# Editing a nanobody against an EthD domain-containing protein

A lone arginine, carried on a strand, was the only positively charged residue at the site studied on this EthD domain-containing protein. The rest comprised helices, loops and strand bearing two aspartates among aliphatic and small polar residues.

Target sequence: MATLIVSYPVSEGATFDRDYYLSRHIPLAQSAWGQFGLQAAEVLFPAAGQQPLAAMVIMRFADQANIDDALASPGTAEVVADVTNFTNLAPVIFRAND

Starting nanobody: EVQLVESGGGLVKPGGSLRLSCAASGFTFRLWSMAWFRQAPGKEREFVSAISNAGDTEYVDSVKGRFTISRDNAKNSLYLQMNSLRAEDTAVYYCAAGVLPSIEDRYYLYWGQGTLVTVSS

Backbone model:
Amino acid sequence: MATLIVSYPVSEGATFDRDYYLSRHIPLAQSAWGQFGLQAAEVLFPAAGQQPLAAMVIMRFADQANIDDALASPGTAEVVADVTNFTNLAPVIFRAND
Amino acid sequence: EVQLVESGGGLVKPGGSLRLSCAASGFTFRLWSMAWFRQAPGKEREFVSAISNAGDTEYVDSVKGRFTISRDNAKNSLYLQMNSLRAEDTAVYYCAAGVLPSIEDRYYLYWGQGTLVTVSS
Repeated sequence: MATLIVSYPVSEGATFDRDYYLSRHIPLAQSAWGQFGLQAAEVLFPAAGQQPLAAMVIMRFADQANIDDALASPGTAEVVADVTNFTNLAPVIFRAND
Repeated sequence: EVQLVESGGGLVKPGGSLRLSCAASGFTFRLWSMAWFRQAPGKEREFVSAISNAGDTEYVDSVKGRFTISRDNAKNSLYLQMNSLRAEDTAVYYCAAGVLPSIEDRYYLYWGQGTLVTVSS
């Protein structure tokens, strides 16, 4: 089991459209990466108050090679291009073993 | 249409310096990791340096301390400052864009046409 975490650190003037992220962006990522063994996606938003991240998603893959193939695929260009539709922030990618 | 256009290559003597530039268009530059690769005649393309969208850098050991990668997101530009050049640095240098800063060229989705650097006395 391998995990890809995508997070959006807050910076000055941050905007983040949670509804678009959930209803449009996450389904786009699932469509682009499903063929590479994406098994689950769990989105987290900050609870109350100012926090370091505007959002994060925990994506589960079968192994690290699946994450590598997903990120190297042409569909990833579509996923990255969609980011400006919901946020002015830049994503940070963290790859984990579990 | 995505375009990466390298410039700044040329002929330089050993010990000299060159600054390569890569002008990017057709995608949201600030969201992508960027890299330089090089290919000497008759050899496989090899990793030189990468810089993540957050600005974290990586270098192949043979260029550490001599080459500096940088980016200017306002100008959609990637740079490689090359100092203390050696004959073995002679190659075509390519700009590349991907989601991960990686030493493996398979992770880069967009590539420039290259700029030739020749280090010769």

All structures and binding outcomes described here were predicted computationally rather than measured. Numbering runs sequentially along each chain, without an antibody scheme; residues cited from 68 to 95 are the target's, and all others the binder's. Each step edited the best design so far, called the working design, and was compared with it.

## Step 1: V99L+R106K

In CDR3, V99 rested against target T76, and R106 formed a salt bridge with D69. After V99L+R106K, the predicted interface was far less stable, and the pair was dropped. No reliable pose emerged, so the longer aliphatic chain, the altered cation or both could have been responsible.

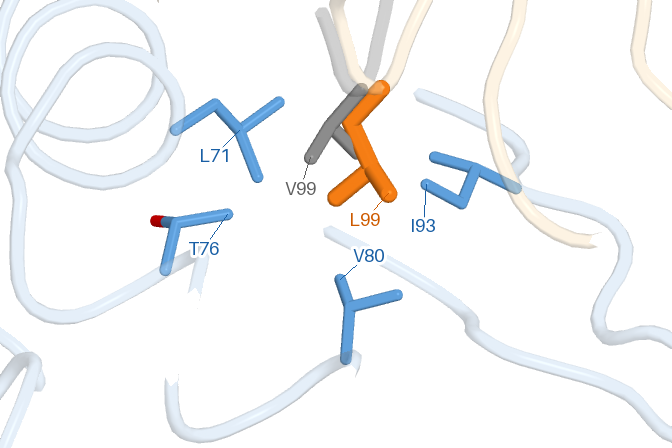
V99L is shown with target L71, T76, V80 and I93, the old side chain gray, the new one orange and target residues blue. Here and below, any dashes link polar atoms that lie close in one sampled model; the text counts only contacts that most of the models share.

## Step 2: R30L

R30 in CDR1 only grazed target T84 and the loop from T87 to A90. R30L was predicted to reduce affinity sharply and was discarded. Leucine made no lasting contact, suggesting that it lacked the reach or polarity to engage this loop.

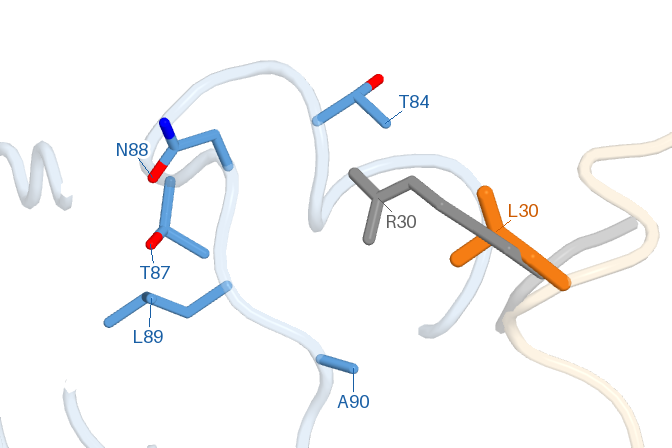
R30L is shown with target T84, T87, N88, L89 and A90.

## Step 3: L31Y

L31 in CDR1 lay on a hydrophobic patch of target V80, V83 and A90. Applied to the working design, L31Y disfavored modelled binding and was not kept. Tyrosine preserved those contacts, reached T84 and P91, and hydrogen-bonded to the L89 backbone. The added contacts did not explain the loss, although the ring may have fitted less comfortably.

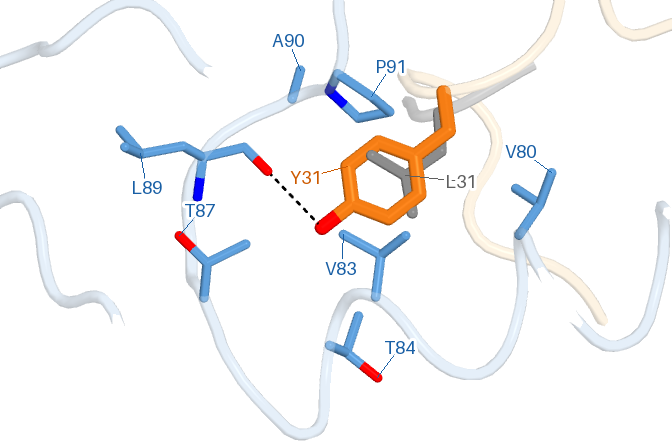
L31Y is shown with target V80, V83, T84, L89, A90 and P91.

## Step 4: R30F+W32F+L109T

R30 skimmed the target loop, its CDR1 neighbor W32 covered A77 and V80, and L109 in CDR3 met S73. Given R30F+W32F+L109T, expected binding was greatly diminished, and the edits were rejected. The complex could not be placed with confidence. Lost hydrophobic surface was a possible cause, but no single edit could be blamed.

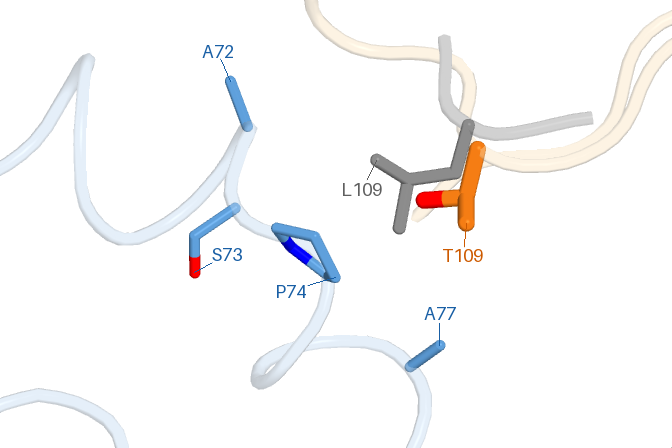
L109T is shown with target A72, S73, P74 and A77.

## Step 5: R30Y+R106N+Y107K

R30 bordered the target loop, R106 paired with D69, and Y107 in CDR3 lay against D68 and hydrogen-bonded to it. After R30Y+R106N+Y107K, the modelled interface was about as stable as before, so the working design stood. Y30 settled on A90 and K107 on D68, while N106 only brushed A72. The salt bridge and hydrogen bond thus seemed dispensable in this combination, perhaps offset by the new contacts.

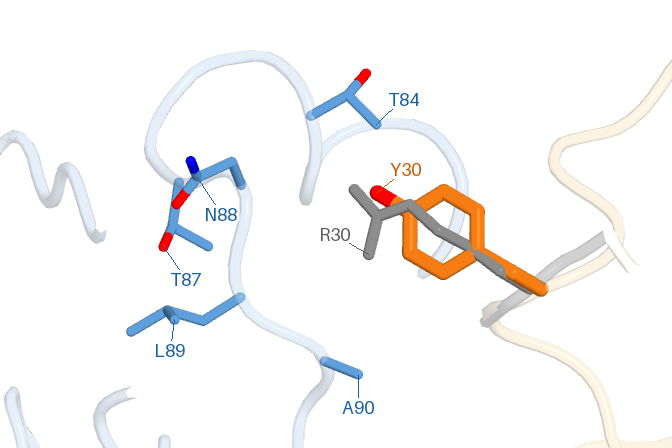
R30Y is shown with target T84, T87, N88, L89 and A90.

## Step 6: W32E

W32 lay across the target's helical A77 and V80. W32E caused a large drop in predicted affinity and was set aside. No dependable pose remained. Glutamate probably could not replace a broad aromatic face on a nonpolar surface that offered its charge no partner.

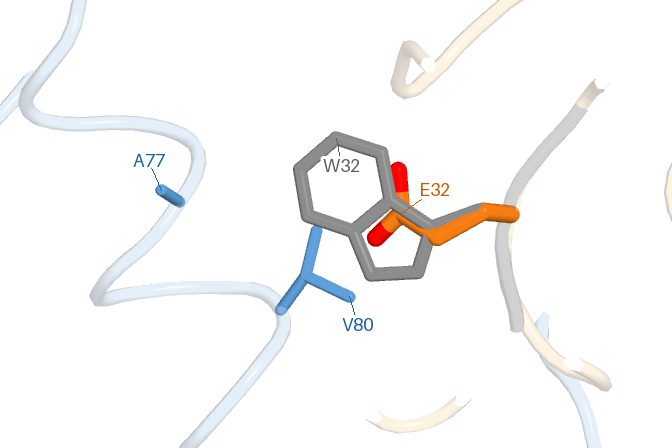
W32E, laid onto the earlier design's pose, is shown with target A77 and V80.

## Step 7: W32V+L100W

W32 covered target A77 and V80, while L100 in CDR3 touched L71 and I93. W32V+L100W strongly disfavored computed binding and was abandoned. V32 scarcely reached V80, whereas W100 retained both partners and added R95. Elsewhere, T28 met T84, V99 met V80, and R30 hydrogen-bonded to the L89 backbone. Losing the ring at 32 may have outweighed these gains, though bulk at 100 could also have hurt.

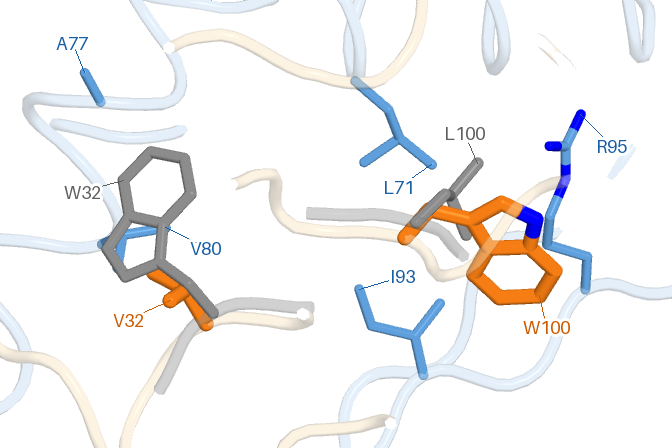
W32V+L100W is shown with target L71, A77, V80, I93 and R95.

## Step 8: L31V+N53W+L109Y

L31 occupied the hydrophobic patch, N53 in CDR2 hydrogen-bonded to the target's P91 backbone, and L109 touched S73. With L31V+N53W+L109Y, much weaker binding was expected, and none was retained. The pose was uncertain. A shorter chain at 31 could have left a gap, or either new ring could have crowded the interface.

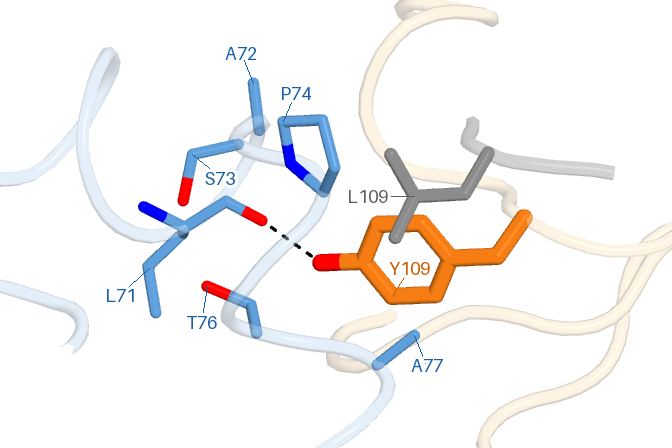
L109Y is shown with target L71, A72, S73, P74, T76 and A77.

## Step 9: V99T+R106N+Y107R

V99 contacted target T76, while R106 and Y107 engaged D69 and D68, respectively. After V99T+R106N+Y107R, the computed interface was much less stable, and the set was dropped. T99 kept T76 and hydrogen-bonded to the L71 backbone, R107 lay against D68 in a salt bridge, and N106 merely grazed A72. The new polar bonds may not have repaid the cost of shedding water, but the contacts left the cause open.

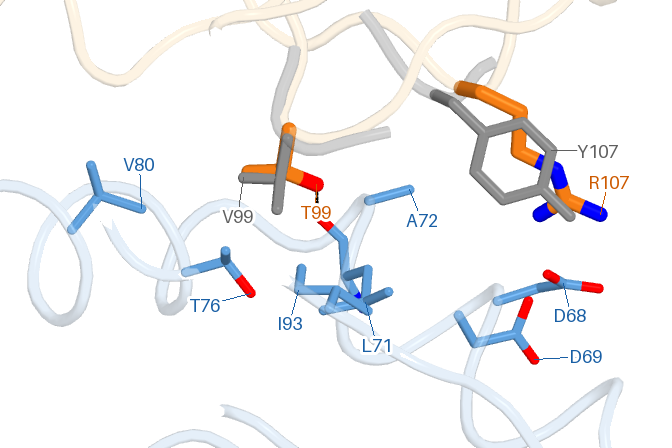
V99T+Y107R is shown with target D68, D69, L71, A72 and T76.

## Step 10: L31I

L31 sat among target V80, V83 and A90. Its isomeric replacement, L31I, was predicted to lower affinity greatly and was rejected. Isoleucine kept those partners and added P91, while T28 gained T84 and L109 gained A77. Contacts alone could not account for the result; branching nearer the backbone may have strained the fit.

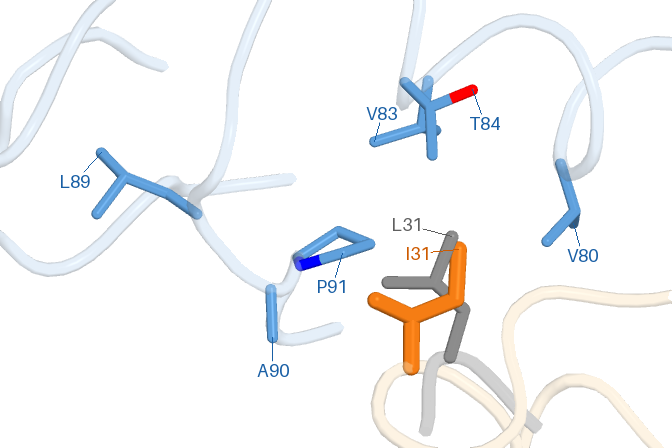
L31I is shown with target V80, V83, T84, A90 and P91.

## Step 11: W32Q+N53Y

W32 rested on target A77 and V80, and N53 bonded to the P91 backbone. W32Q+N53Y heavily disfavored predicted binding and went no further. No trustworthy pose was obtained. Every variant lacking W32 had fared badly, which suggested a need for tryptophan and left the role of N53Y unresolved.

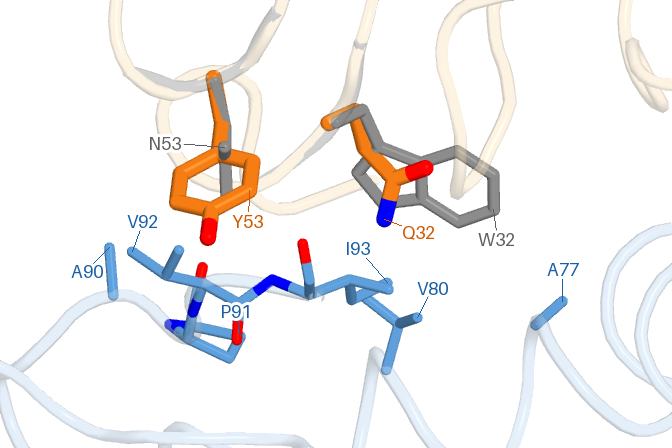
W32Q+N53Y, laid onto the earlier design's pose, is shown with target A77, V80, A90, P91 and I93.

## Step 12: A54S+Y107L+L109K

A54 in CDR2 had no regular partner, Y107 engaged target D68, and L109 met S73. Given A54S+Y107L+L109K, expected binding fell steeply, and the edits were discarded. The binder's placement was unresolved. A charge at 109 may have suited its uncharged surroundings poorly, although that edit was not isolated.

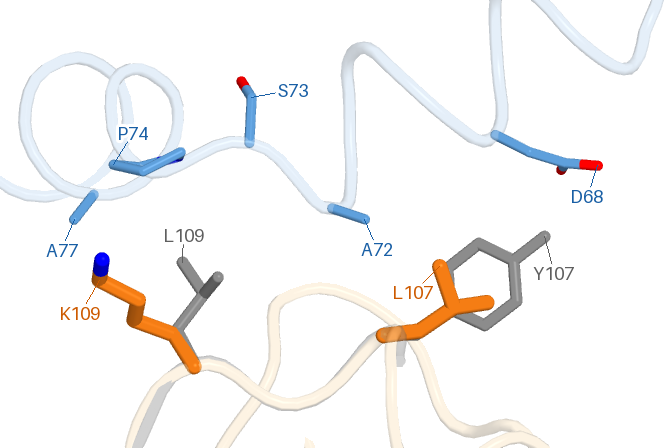
Y107L+L109K, laid onto the earlier design's pose, is shown with target D68, A72, S73, P74 and A77.

## Step 13: L100E

L100 made hydrophobic contact with target L71 and I93. After L100E, the predicted interface was more stable, and this variant became the working design. Glutamate formed a salt bridge with R95, the site's lone arginine, while also approaching the negative D68. The attraction apparently outweighed both that repulsion and the lost packing.

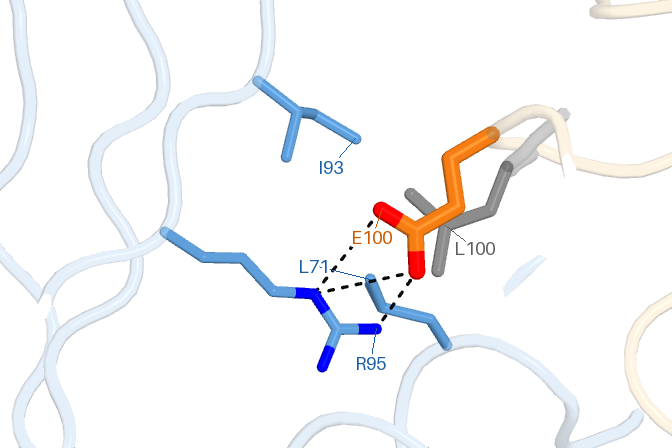
L100E is shown with target L71, I93 and R95.

## Step 14: I103W+Y107L+L109H

Within CDR3, I103 had no persistent contact, Y107 bonded to target D68, and L109 now rested on A72. I103W+Y107L+L109H enhanced predicted affinity, and all three edits were carried forward. W103 remained unengaged, L107 lay against D68 and A72, and H109 touched A72 and T76 while hydrogen-bonding to the L71 backbone. V99 also gained I93, although binder E104 came near the like-charged D68. Closer fitting along the helical surface plausibly helped, but the credit belonged to the set.

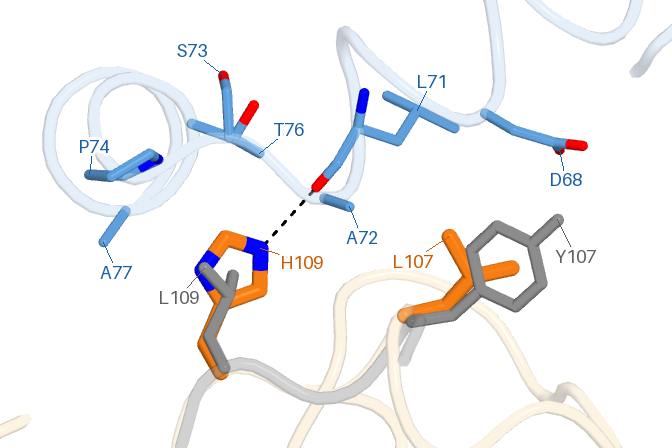
Y107L+L109H is shown with target D68, L71, A72, S73 and T76.

## Step 15: Y110L

Y110, at the end of CDR3, made only glancing contact with target A77. Y110L disfavored modelled binding, so tyrosine stayed. Leucine found no steady partner. So faint a contact hardly explained the loss, and the ring may instead have supported the loop's shape.

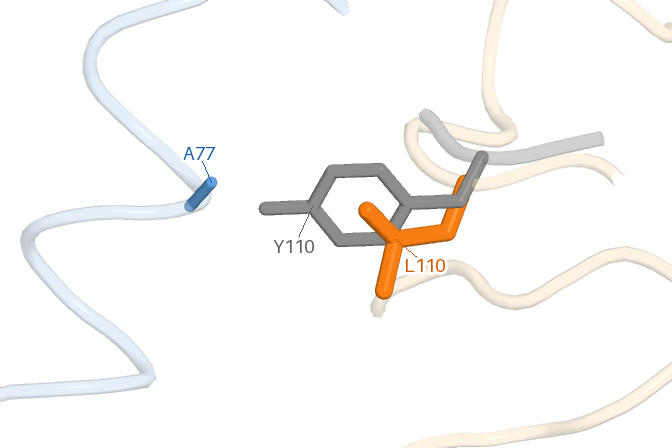
Y110L is shown with target A77.

## Step 16: S33A

S33 in CDR1 had no sustained contact with the target. Given S33A, expected binding was essentially unaltered, and the edit was not adopted. Alanine was equally unengaged, suggesting that the hydroxyl contributed little.

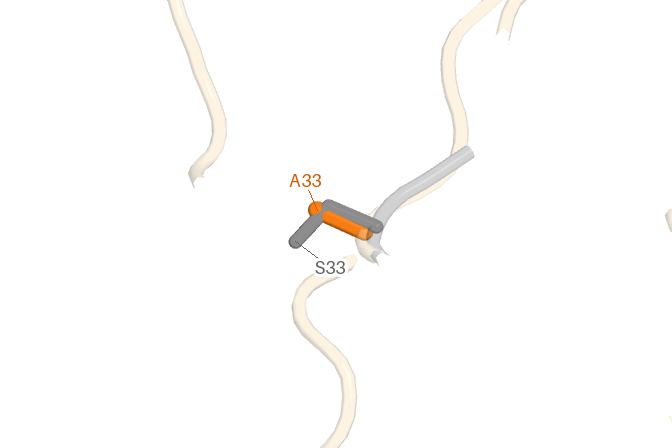
S33A is shown with no target residue close enough to draw.

## Step 17: A54S+L107M

A54 lacked a consistent partner, while L107 lay on target D68 and A72. After A54S+L107M, the computed interface was more stable, and both edits entered the working design. S54 made no lasting contact, and M107 kept the same partners. Flexible methionine may have fitted better, or serine may have steadied CDR2; the contacts did not distinguish these possibilities.

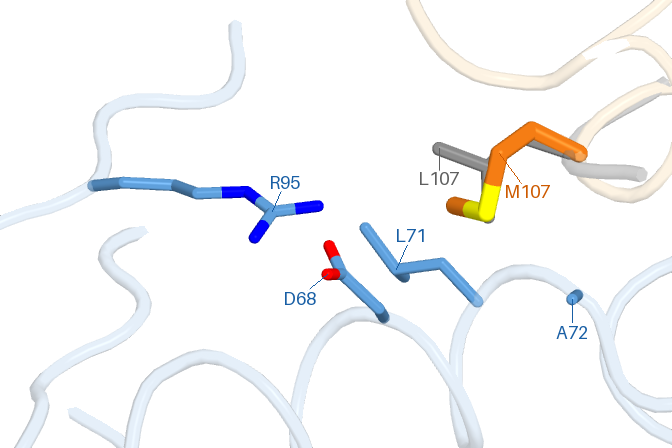
L107M is shown with target D68, L71, A72 and R95.

## Step 18: V99I+M107H

V99 now nestled among target L71, T76 and I93, and M107 spanned D68 and A72. V99I+M107H reduced predicted affinity and was dropped. I99 exchanged L71 for V80, and H107 retained only D68. Either edit could have loosened the hold on the helix bearing L71 and A72.

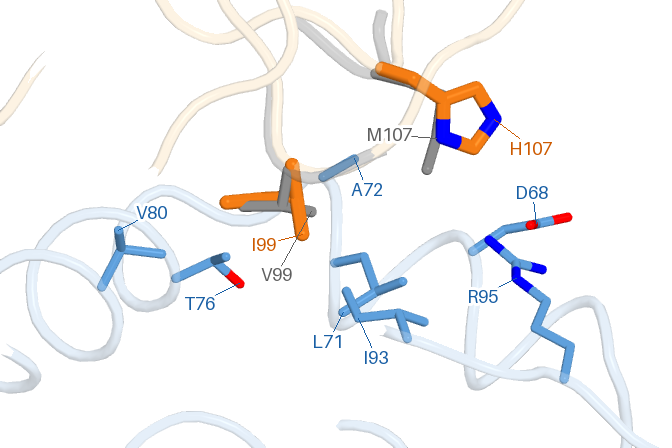
V99I+M107H is shown with target D68, L71, A72, T76, V80 and I93.

## Step 19: S54G+W103L+H109L

S54 and W103 had no stable contacts, whereas H109 bonded to the target's L71 backbone and touched A72 and T76. S54G+W103L+H109L was roughly neutral for modelled binding, leaving the working design unchanged. G54 and L103 stayed unengaged, and L109 lay on A72 and A77 without the backbone bond. R30 also lost its hydrogen bond to L89. Nonpolar packing may have compensated for these losses.

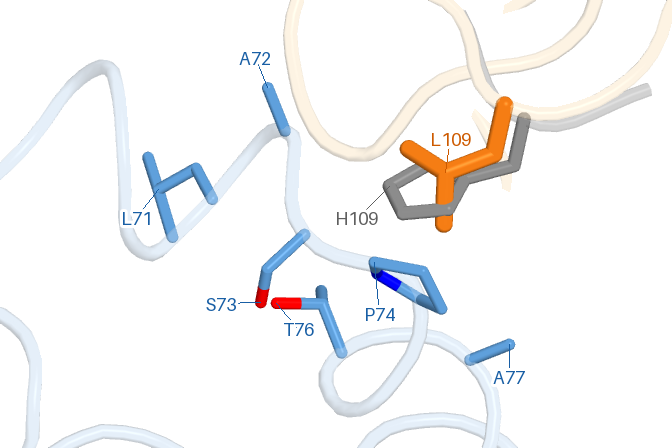
H109L is shown with target L71, A72, S73, T76 and A77.

## The design with A54S+L100E+I103W+Y107M+L109H

The best design overall came from step 17. It had a confidently modelled interface and was predicted to bind far better than the starting nanobody.

Final sequence: EVQLVESGGGLVKPGGSLRLSCAASGFTFRLWSMAWFRQAPGKEREFVSAISNSGDTEYVDSVKGRFTISRDNAKNSLYLQMNSLRAEDTAVYYCAAGVEPSWEDRMYHYWGQGTLVTVSS

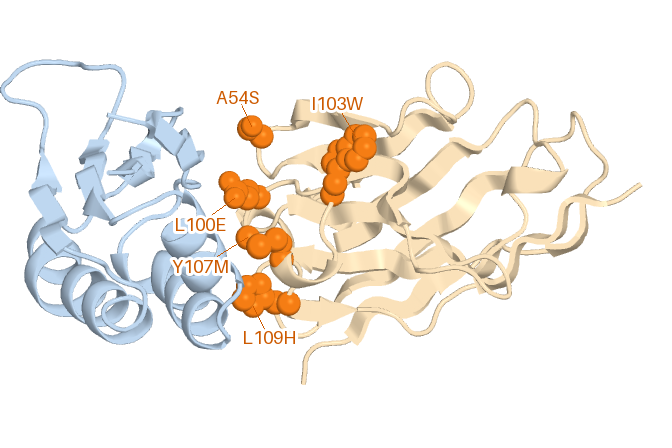
The whole final complex is shown with the target pale blue, the binder pale orange and side chains that differ from the start as orange spheres.

## What the target wanted from a binder

In CDR1, the predictions favored leucine at 31 on target V80, V83 and A90, and tryptophan at 32 over A77 and V80. Shape appeared to matter as well as hydrophobicity, since even isoleucine at 31 fared far worse. Around this core, T28 touched T84, R30 hydrogen-bonded to the N88 and L89 backbone, and N53 to that of P91. Position 30 seemed to prefer a long side chain with a polar end.

In CDR3, they favored compact valine at 99 among target L71, T76 and I93, and glutamate at 100 opposite R95, the only gain traced to a single edit. Methionine at 107 over D68 and A72, and histidine or leucine at 109 beside A72, were supported in combination with other edits. R106 retained its salt bridge with D69, although one variant did about as well without it.

The predictions argued against replacing L31 or W32, placing leucine at 30 or 110 and, less certainly, altering V99 or putting lysine at 109. They also cautioned against pursuing contacts for their own sake, since several variants touched more of the target yet were expected to bind less well.